# Shaping a nanobody against a DUF4913 protein

The target is a DUF4913 domain-containing protein from Streptomycetaceae.

Target sequence: MEEVLAVHRLLAQWAGFVAGVEDGYCWCAPEYHNDMACRDGLAEVWSALPAEPAAALRPVLDRWDARFRAATVPWPGHEEDVRWWRGRIPRLLEAEPGEPLSRGWPHGWDMMPFPRPDGVRVER

Starting nanobody, numbered sequentially along the chain: QVQLQESGGGLVQPGGSLRLSCAASGSTFINYIMGWYRQPPGKQREWVATITSSGKTYYADSVKGRFAISRDNAKNTVYLQMNDLKPEDTAVYYCNAFRDFVSSWGQGTQVTVSS

Every structure and every effect on binding described here is a computed prediction, not a measurement.

## The CDR2 and CDR3 loops

Q: What happens when the binder has threonine in place of Ser53 and methionine in place of Phe101?

A: Computed binding goes up, and this variant becomes the reference, the design that later changes build on and are compared with. In CDR3, Met101 keeps the ring's contacts with target Ala29, His33, Trp75 and Met112 and adds Pro30, perhaps because a flexible chain follows this surface more closely. Position 53, in CDR2, makes no lasting contact before or after, though its effect is not tested separately.

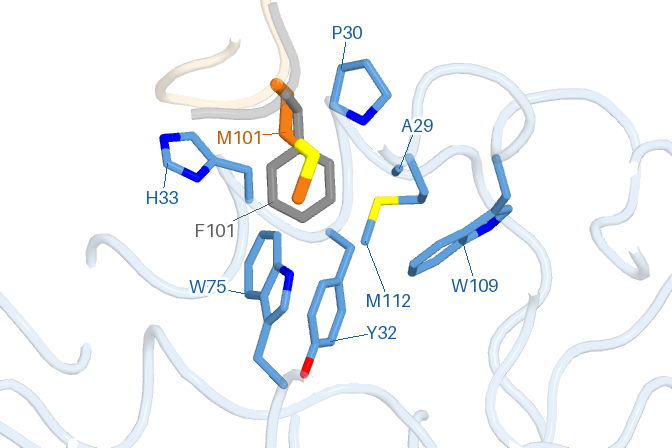
Methionine (orange) in place of binder Phe101 (gray), with target residues in blue, including Ala29, Pro30, His33 and Trp75. Here and below, any dashes link polar atoms that lie close in one sampled model; some don't hold up in repeat predictions, and the text doesn't count them.

Q: How does CDR2 respond to leucine in place of Lys56 and methionine in place of Tyr58?

A: The variant ranks higher and is the new reference. Lys56 rests on target Gly77 alone, whereas Leu56 also covers Pro76. Met58 gives up tyrosine's hydrogen bond to the target's Gly77 backbone, but keeps Pro76 and reaches Phe114. Together the changes seem to improve the cover of a nonpolar patch.

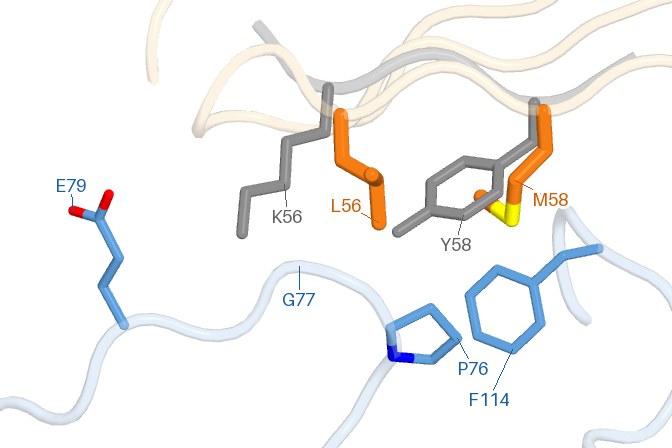
Leucine in place of Lys56 and methionine in place of Tyr58, near target Pro76, Gly77 and Phe114.

Q: What about serine in place of Thr52, in CDR2, with tryptophan in place of Met101?

A: Predicted binding is far weaker, so the reference stays. Thr52 only grazes target Pro76 and Gly77, while Met101 nestles against His33, Trp75 and their neighbors. Tryptophan may be too bulky there, but the variant has no reliable placement on the target to confirm this.

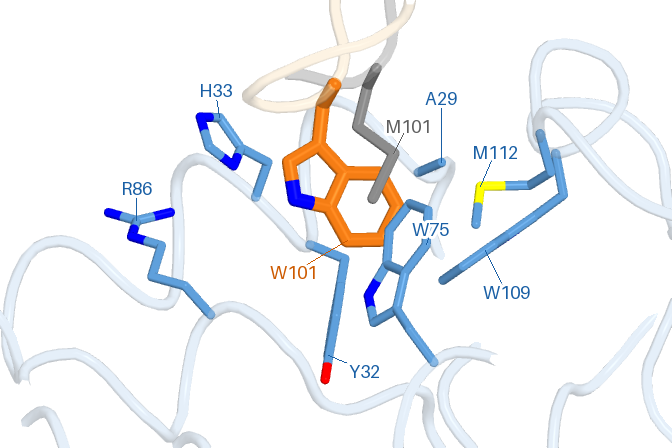
Tryptophan in place of Met101, with target Ala29, His33, Trp75 and Met112.

Q: Suppose the binder takes proline in place of Thr52, alanine in place of Met58 and phenylalanine in place of Met101?

A: It ranks far lower, and its docking becomes uncertain. Proline could distort CDR2, alanine is probably too short to reach target Pro76 and Phe114, and phenylalanine undoes part of an earlier improvement. Any of these could contribute.

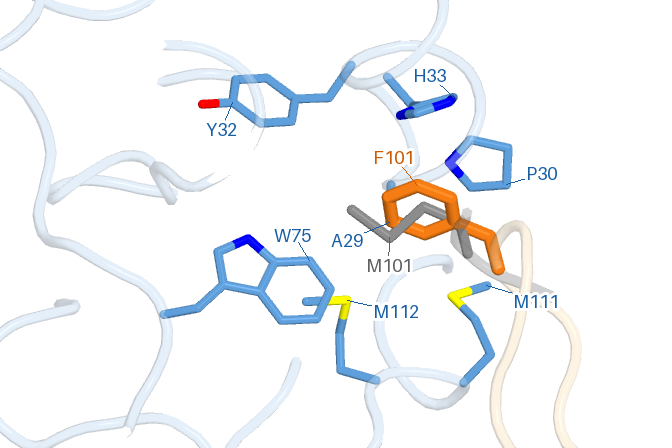
Phenylalanine in place of Met101, with target Ala29, Pro30, His33 and Trp75.

## Around the target loop from Trp75 to Glu79

Q: What follows from histidine in place of binder Ile33, in CDR1, and leucine in place of Ser54, in CDR2?

A: Computed binding goes down sharply. His33 touches target Trp75 and Pro113, just as isoleucine does. Leu54 loses serine's hydrogen bond to the target's Gly77 backbone but lies along Gly77, His78 and Glu79. A polar ring between two largely nonpolar residues is a plausible cost, although neither change is isolated.

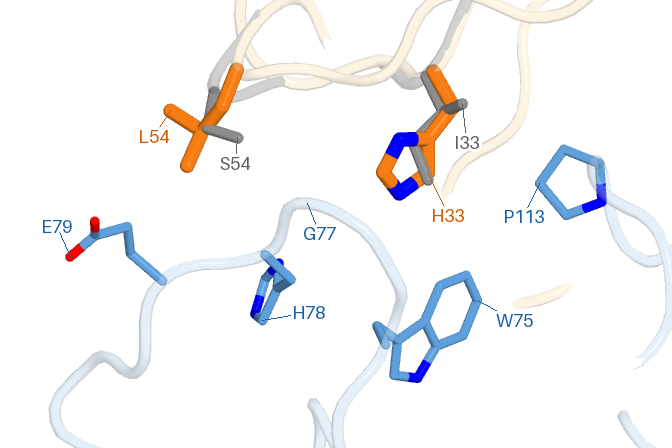
Histidine in place of Ile33 and leucine in place of Ser54, with target Trp75, Gly77, His78, Glu79 and Pro113.

Q: How does the binder fare with leucine in place of Thr52 and, in CDR3, asparagine in place of Asp100?

A: It underperforms in silico. Leu52 still only brushes target Pro76 and Gly77, and Asn100 still meets target His33, now without a negative charge. The lost contacts lie elsewhere: binder Ser54 leaves target Glu79, and binder Leu56 leaves target Pro76 and Gly77. The larger residue at 52 may be displacing its neighbors.

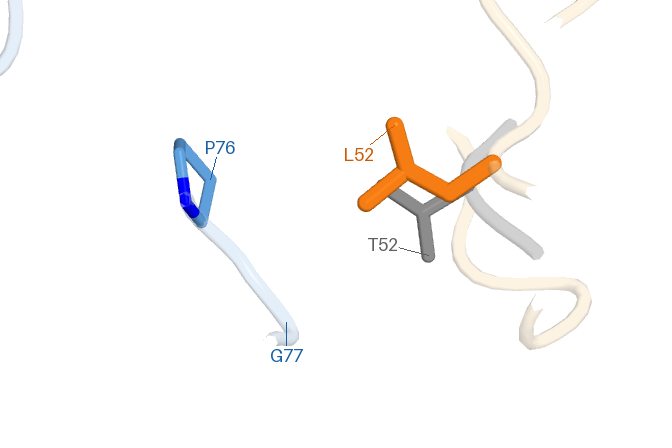
Leucine in place of Thr52, beside target Pro76 and Gly77.

Q: And with tyrosine in place of Thr52 and arginine in place of Ser54?

A: This is a far poorer predicted binder. Tyr52 hydrogen-bonds to the target's Pro76 backbone, Arg54 forms a salt bridge with target Glu79, and binder Ser103 gains a bond to the target's Met111 backbone. Against that, position 54 loses its bond to target Gly77, and Leu56 slips off target Pro76. The contacts do not readily explain so large a fall, a reminder that attractive new bonds guarantee little.

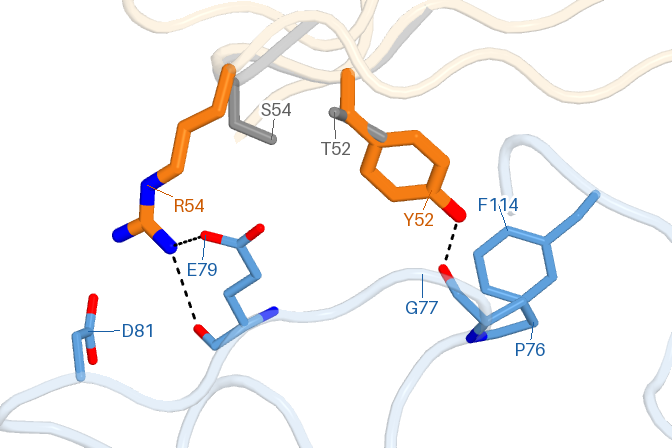
Tyrosine in place of Thr52 and arginine in place of Ser54 near target Pro76, Gly77 and Glu79, with the old binder laid onto the new pose.

Q: What do valine in place of Ile33 and proline in place of Thr52 do to the binder?

A: They leave it ranking far lower. Valine, one carbon smaller, keeps target Pro113 but no longer reaches Trp75, and Pro52 makes no consistent contact. Binder Ser54 loses its bond to target Gly77 and Leu56 its contact with target Pro76, although Ser103 again bonds to target Met111. Both thinner packing and a reshaped CDR2 may be involved.

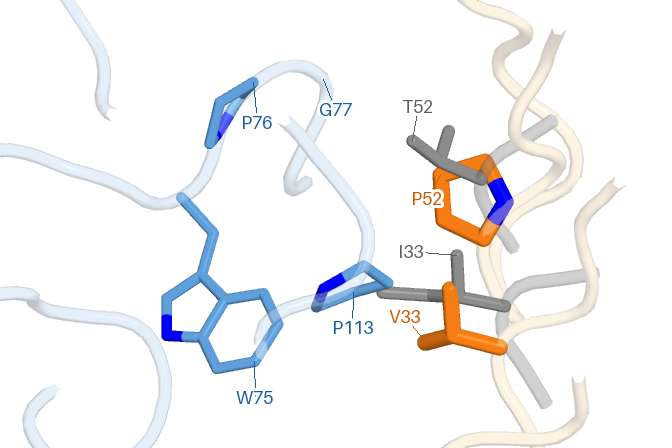
Valine in place of Ile33 and proline in place of Thr52, with target Trp75, Pro76, Gly77 and Pro113.

## CDR3 at target Met111 to Pro113, with CDR2 alongside

Q: What is the effect of aspartate in place of Ser54 and, in CDR3, isoleucine in place of Phe98?

A: Predicted binding is much weaker, and no dependable arrangement of the complex emerges. In the reference, Phe98 lies against target Trp75, Met111, Met112 and Pro113, a surface that isoleucine may fail to span. Aspartate would also bring a negative charge near target Glu79.

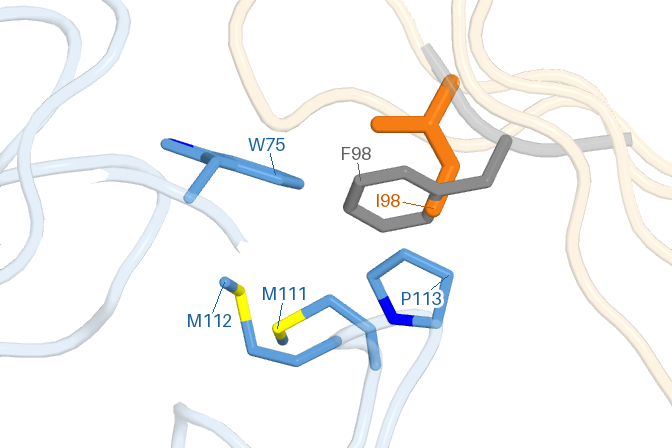
Isoleucine in place of Phe98, with target Trp75, Met111, Met112 and Pro113.

Q: Where does a binder land with valine in place of Ile33, lysine in place of Leu56 and proline in place of Phe98?

A: Far lower in the ranking, with its position on the target unresolved. Ile33 and Phe98 both normally meet target Trp75 and Pro113, so shrinking both probably hollows out one shared cluster. Lysine also restores a charge where leucine covers target Pro76.

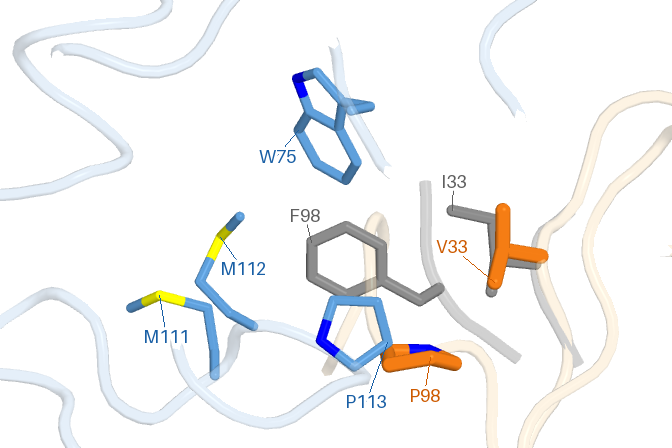
Proline in place of Phe98 and valine in place of Ile33 near target Trp75 and Pro113, with the variant laid onto the earlier design's pose.

Q: What if the binder carries methionine in place of Ser54 and, in CDR3, glutamate in place of Ser103?

A: Computed binding goes down. Glu103 settles against target Met111, which serine hardly reaches, and binder Thr52 closes in on target Gly77. Met54 touches target Gly77 and Glu79 but lacks serine's hydrogen bond. That loss, or a charge beside the nonpolar Met111, may outweigh the added contact.

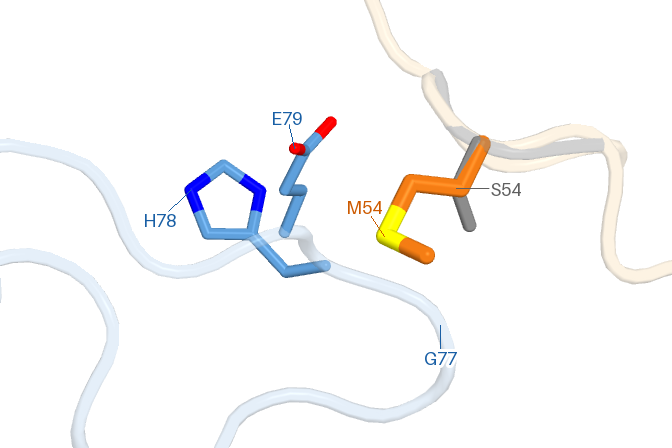
Methionine in place of Ser54, with target Gly77, His78 and Glu79.

Q: How about valine in place of Leu56, leucine in place of Phe98 and leucine in place of Asp100?

A: The variant underperforms heavily in silico and cannot be placed with any certainty. The changes shorten the side chain covering target Pro76 and Gly77, remove the ring beside target Trp75, and take away the acid next to target His33. Nonpolar character alone is apparently no substitute for fit.

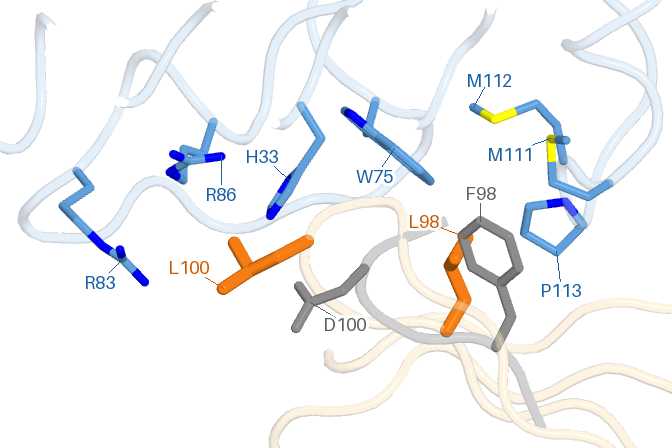
Leucine in place of both Phe98 and Asp100, with target His33, Trp75, Met112 and Pro113.

## Binder positions 54 and 58 and their surroundings

Q: What comes of serine in place of Ile30, leucine in place of Ser54 and tyrosine in place of Met58?

A: The result is a better predicted binder, which takes over as the reference. Leu54 lies along target Gly77, His78 and Glu79, and its backbone hydrogen-bonds to that of Gly77. Binder Thr52 and Thr53 now bond to the same glycine's backbone. Tyr58 keeps target Pro76 and Phe114 and adds Pro115, while position 30, in CDR1, has no stable contact either way. Binder Phe98 and Met101 let go of target Met112 and Pro30, respectively.

A closer seating of CDR2 probably outweighs those losses, though no single change can claim the gain. Leu54 also appears in the much poorer variant with histidine at binder position 33, which strengthens the suspicion against that histidine.

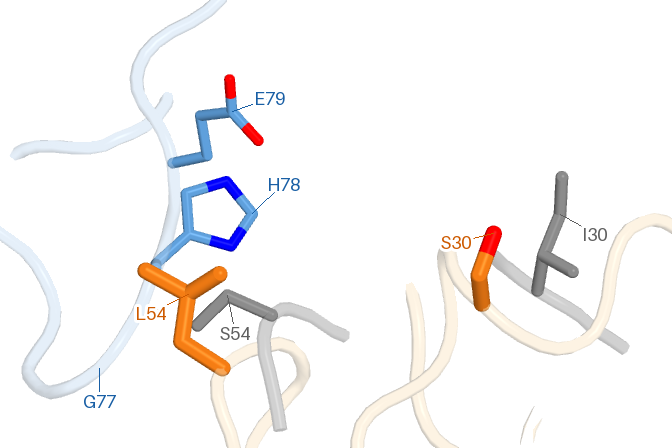
Leucine in place of Ser54 and serine in place of Ile30, with target Gly77, His78 and Glu79.

Q: What happens in CDR2 with serine in place of Thr50 and isoleucine in place of Leu54?

A: Computed binding goes down steeply. Ser50 keeps the hydrogen bond to the target's Pro113 backbone but, lacking threonine's methyl group, no longer packs against that residue. Ile54 loses target His78 and the bond to Gly77. Binder Thr52 also releases target Gly77, and Leu56 leaves target Pro76. Even conservative changes can apparently unseat a closely fitted loop.

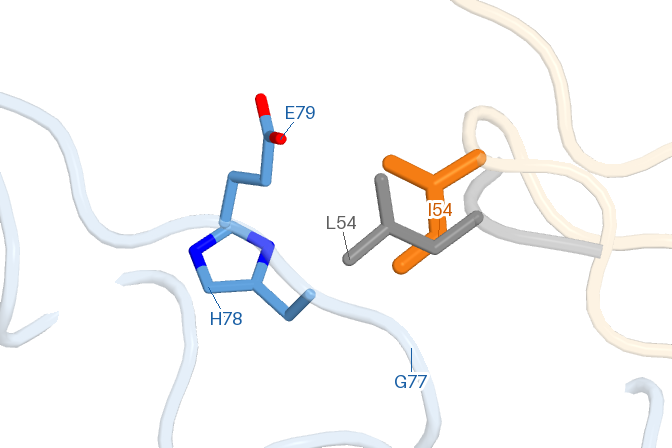
Isoleucine in place of Leu54, with target Gly77, His78 and Glu79.

Q: And with threonine in place of Leu54 and isoleucine in place of Tyr58?

A: Predicted binding is weaker. Thr54 bonds to the target's Gly77 backbone but misses His78, and binder Thr52 and Thr53 lose their bonds to that glycine. Ile58 retains only target Phe114. CDR3 regains target Met112 and Pro30, which seems not to make up for a looser CDR2.

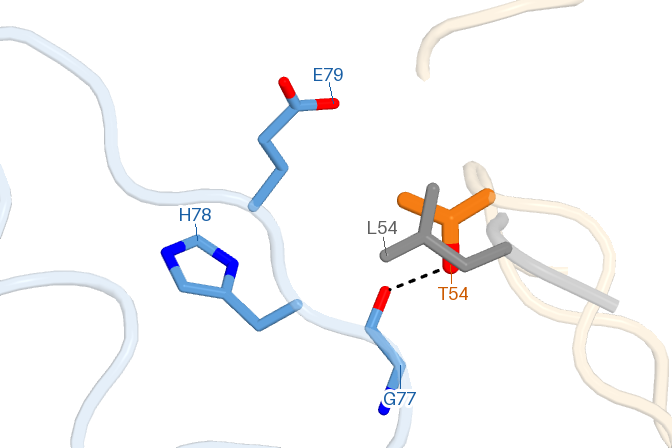
Threonine in place of Leu54, with target Gly77, His78 and Glu79.

Q: How does the binder do with glutamate in place of Tyr58 and leucine in place of Asp100?

A: It ranks far lower. Glu58 holds target Pro115 but loses Pro76 and Phe114, a nonpolar group that probably suits a ring better than a charge. Leu100 touches target His33 as aspartate does, so the contacts reveal no cost of removing that acid, though there may be one.

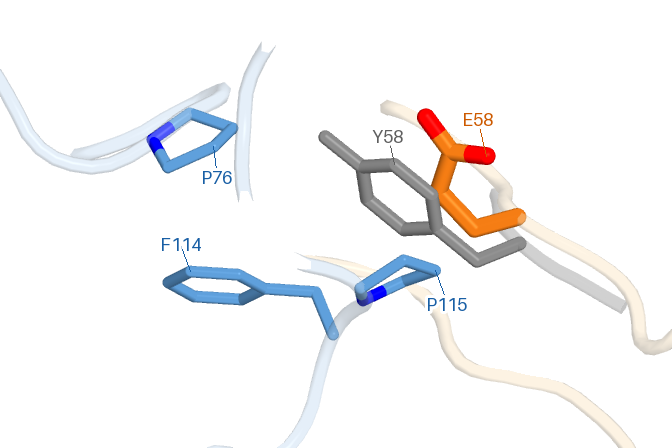
Glutamate in place of Tyr58, with target Pro76, Phe114 and Pro115.

Q: What about phenylalanine in place of Leu54, leucine in place of Phe98 and serine in place of Asp100?

A: This makes a much poorer predicted binder, with no trustworthy pose. A rigid ring may not follow target Gly77 to Glu79 as leucine does, and the smaller CDR3 residues may leave gaps at target Trp75, Pro113 and His33. Both ideas remain conjecture.

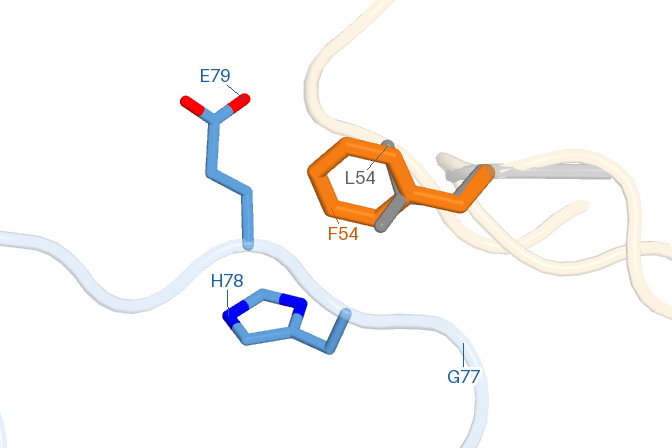
Phenylalanine in place of Leu54 near target Gly77, His78 and Glu79, with the variant laid onto the earlier design's pose.

Q: Suppose the binder has asparagine in place of Leu54, glutamine in place of Tyr58 and tryptophan in place of Phe98?

A: It underperforms in silico by a wide margin. Trp98 keeps target Trp75 and Pro113 and adds a hydrogen bond to the Met111 backbone. However, Asn54 holds only target Gly77, and Gln58 merely skims target Pro76, Phe114 and Pro115. Binder Thr52 and Thr53 lose their bonds to target Gly77, and Thr50 its packing against target Pro113. The losses cluster in CDR2, though the larger ring at 98 could help cause them.

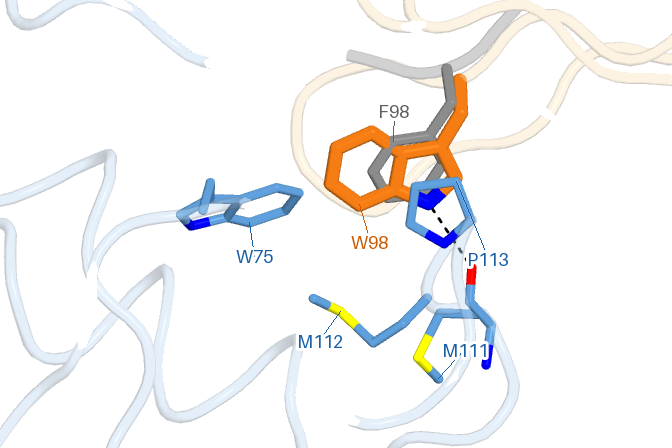
Tryptophan in place of Phe98, with target Trp75, Met111, Met112 and Pro113.

## The whole interface

The best design is the standing reference, a far better predicted binder than the starting nanobody, with a confidently modelled interface. It carries serine in place of Ile30, threonine in place of Ser53, leucine in place of both Ser54 and Lys56, and methionine in place of Phe101. Position 58 is back to its original tyrosine.

Final sequence: QVQLQESGGGLVQPGGSLRLSCAASGSTFSNYIMGWYRQPPGKQREWVATITTLGLTYYADSVKGRFAISRDNAKNTVYLQMNDLKPEDTAVYYCNAFRDMVSSWGQGTQVTVSS

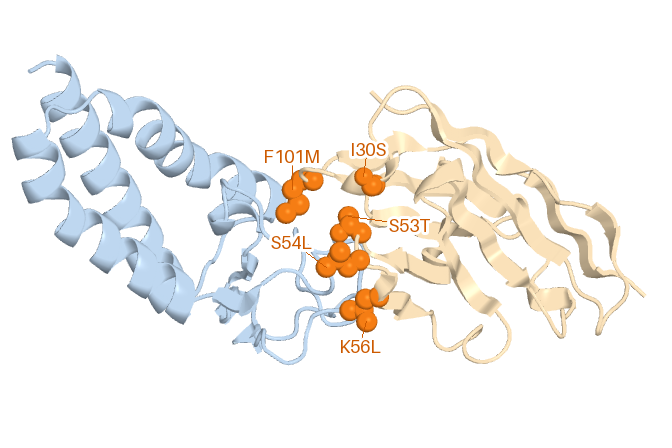
The final complex, with the target pale blue, the binder pale orange and the side chains that differ from the start as orange spheres.

The predictions favor a binder that surrounds target Trp75 and Pro113 with well-fitted nonpolar groups. Binder Ile33 and Phe98 meet both, and Thr50 adds packing and a hydrogen bond at Pro113. Nearby, they favor a flexible methionine at 101 against target Ala29, His33, Trp75 and Met112, with Asp100 retained beside that histidine. The binder's framework Trp47, never varied, rests on target Arg103 and Pro115.

In CDR2, the favored arrangement has Thr52, Thr53 and the backbone of Leu54 hydrogen-bonding to the target's Gly77 backbone. Leucines at 54 and 56 cover that target loop, and a large, uncharged side chain at 58, tyrosine or methionine, spans target Pro76 and Phe114.

Because every variant combines changes, the warnings are inferences. The predictions disfavor replacing binder Phe98 or Thr52, a smaller or polar residue at 33, tryptophan at 101, and a short or highly polar side chain at 58. They also give little reward for an extra salt bridge or hydrogen bond when it comes with a looser fit of CDR2 around target Pro76 and Gly77.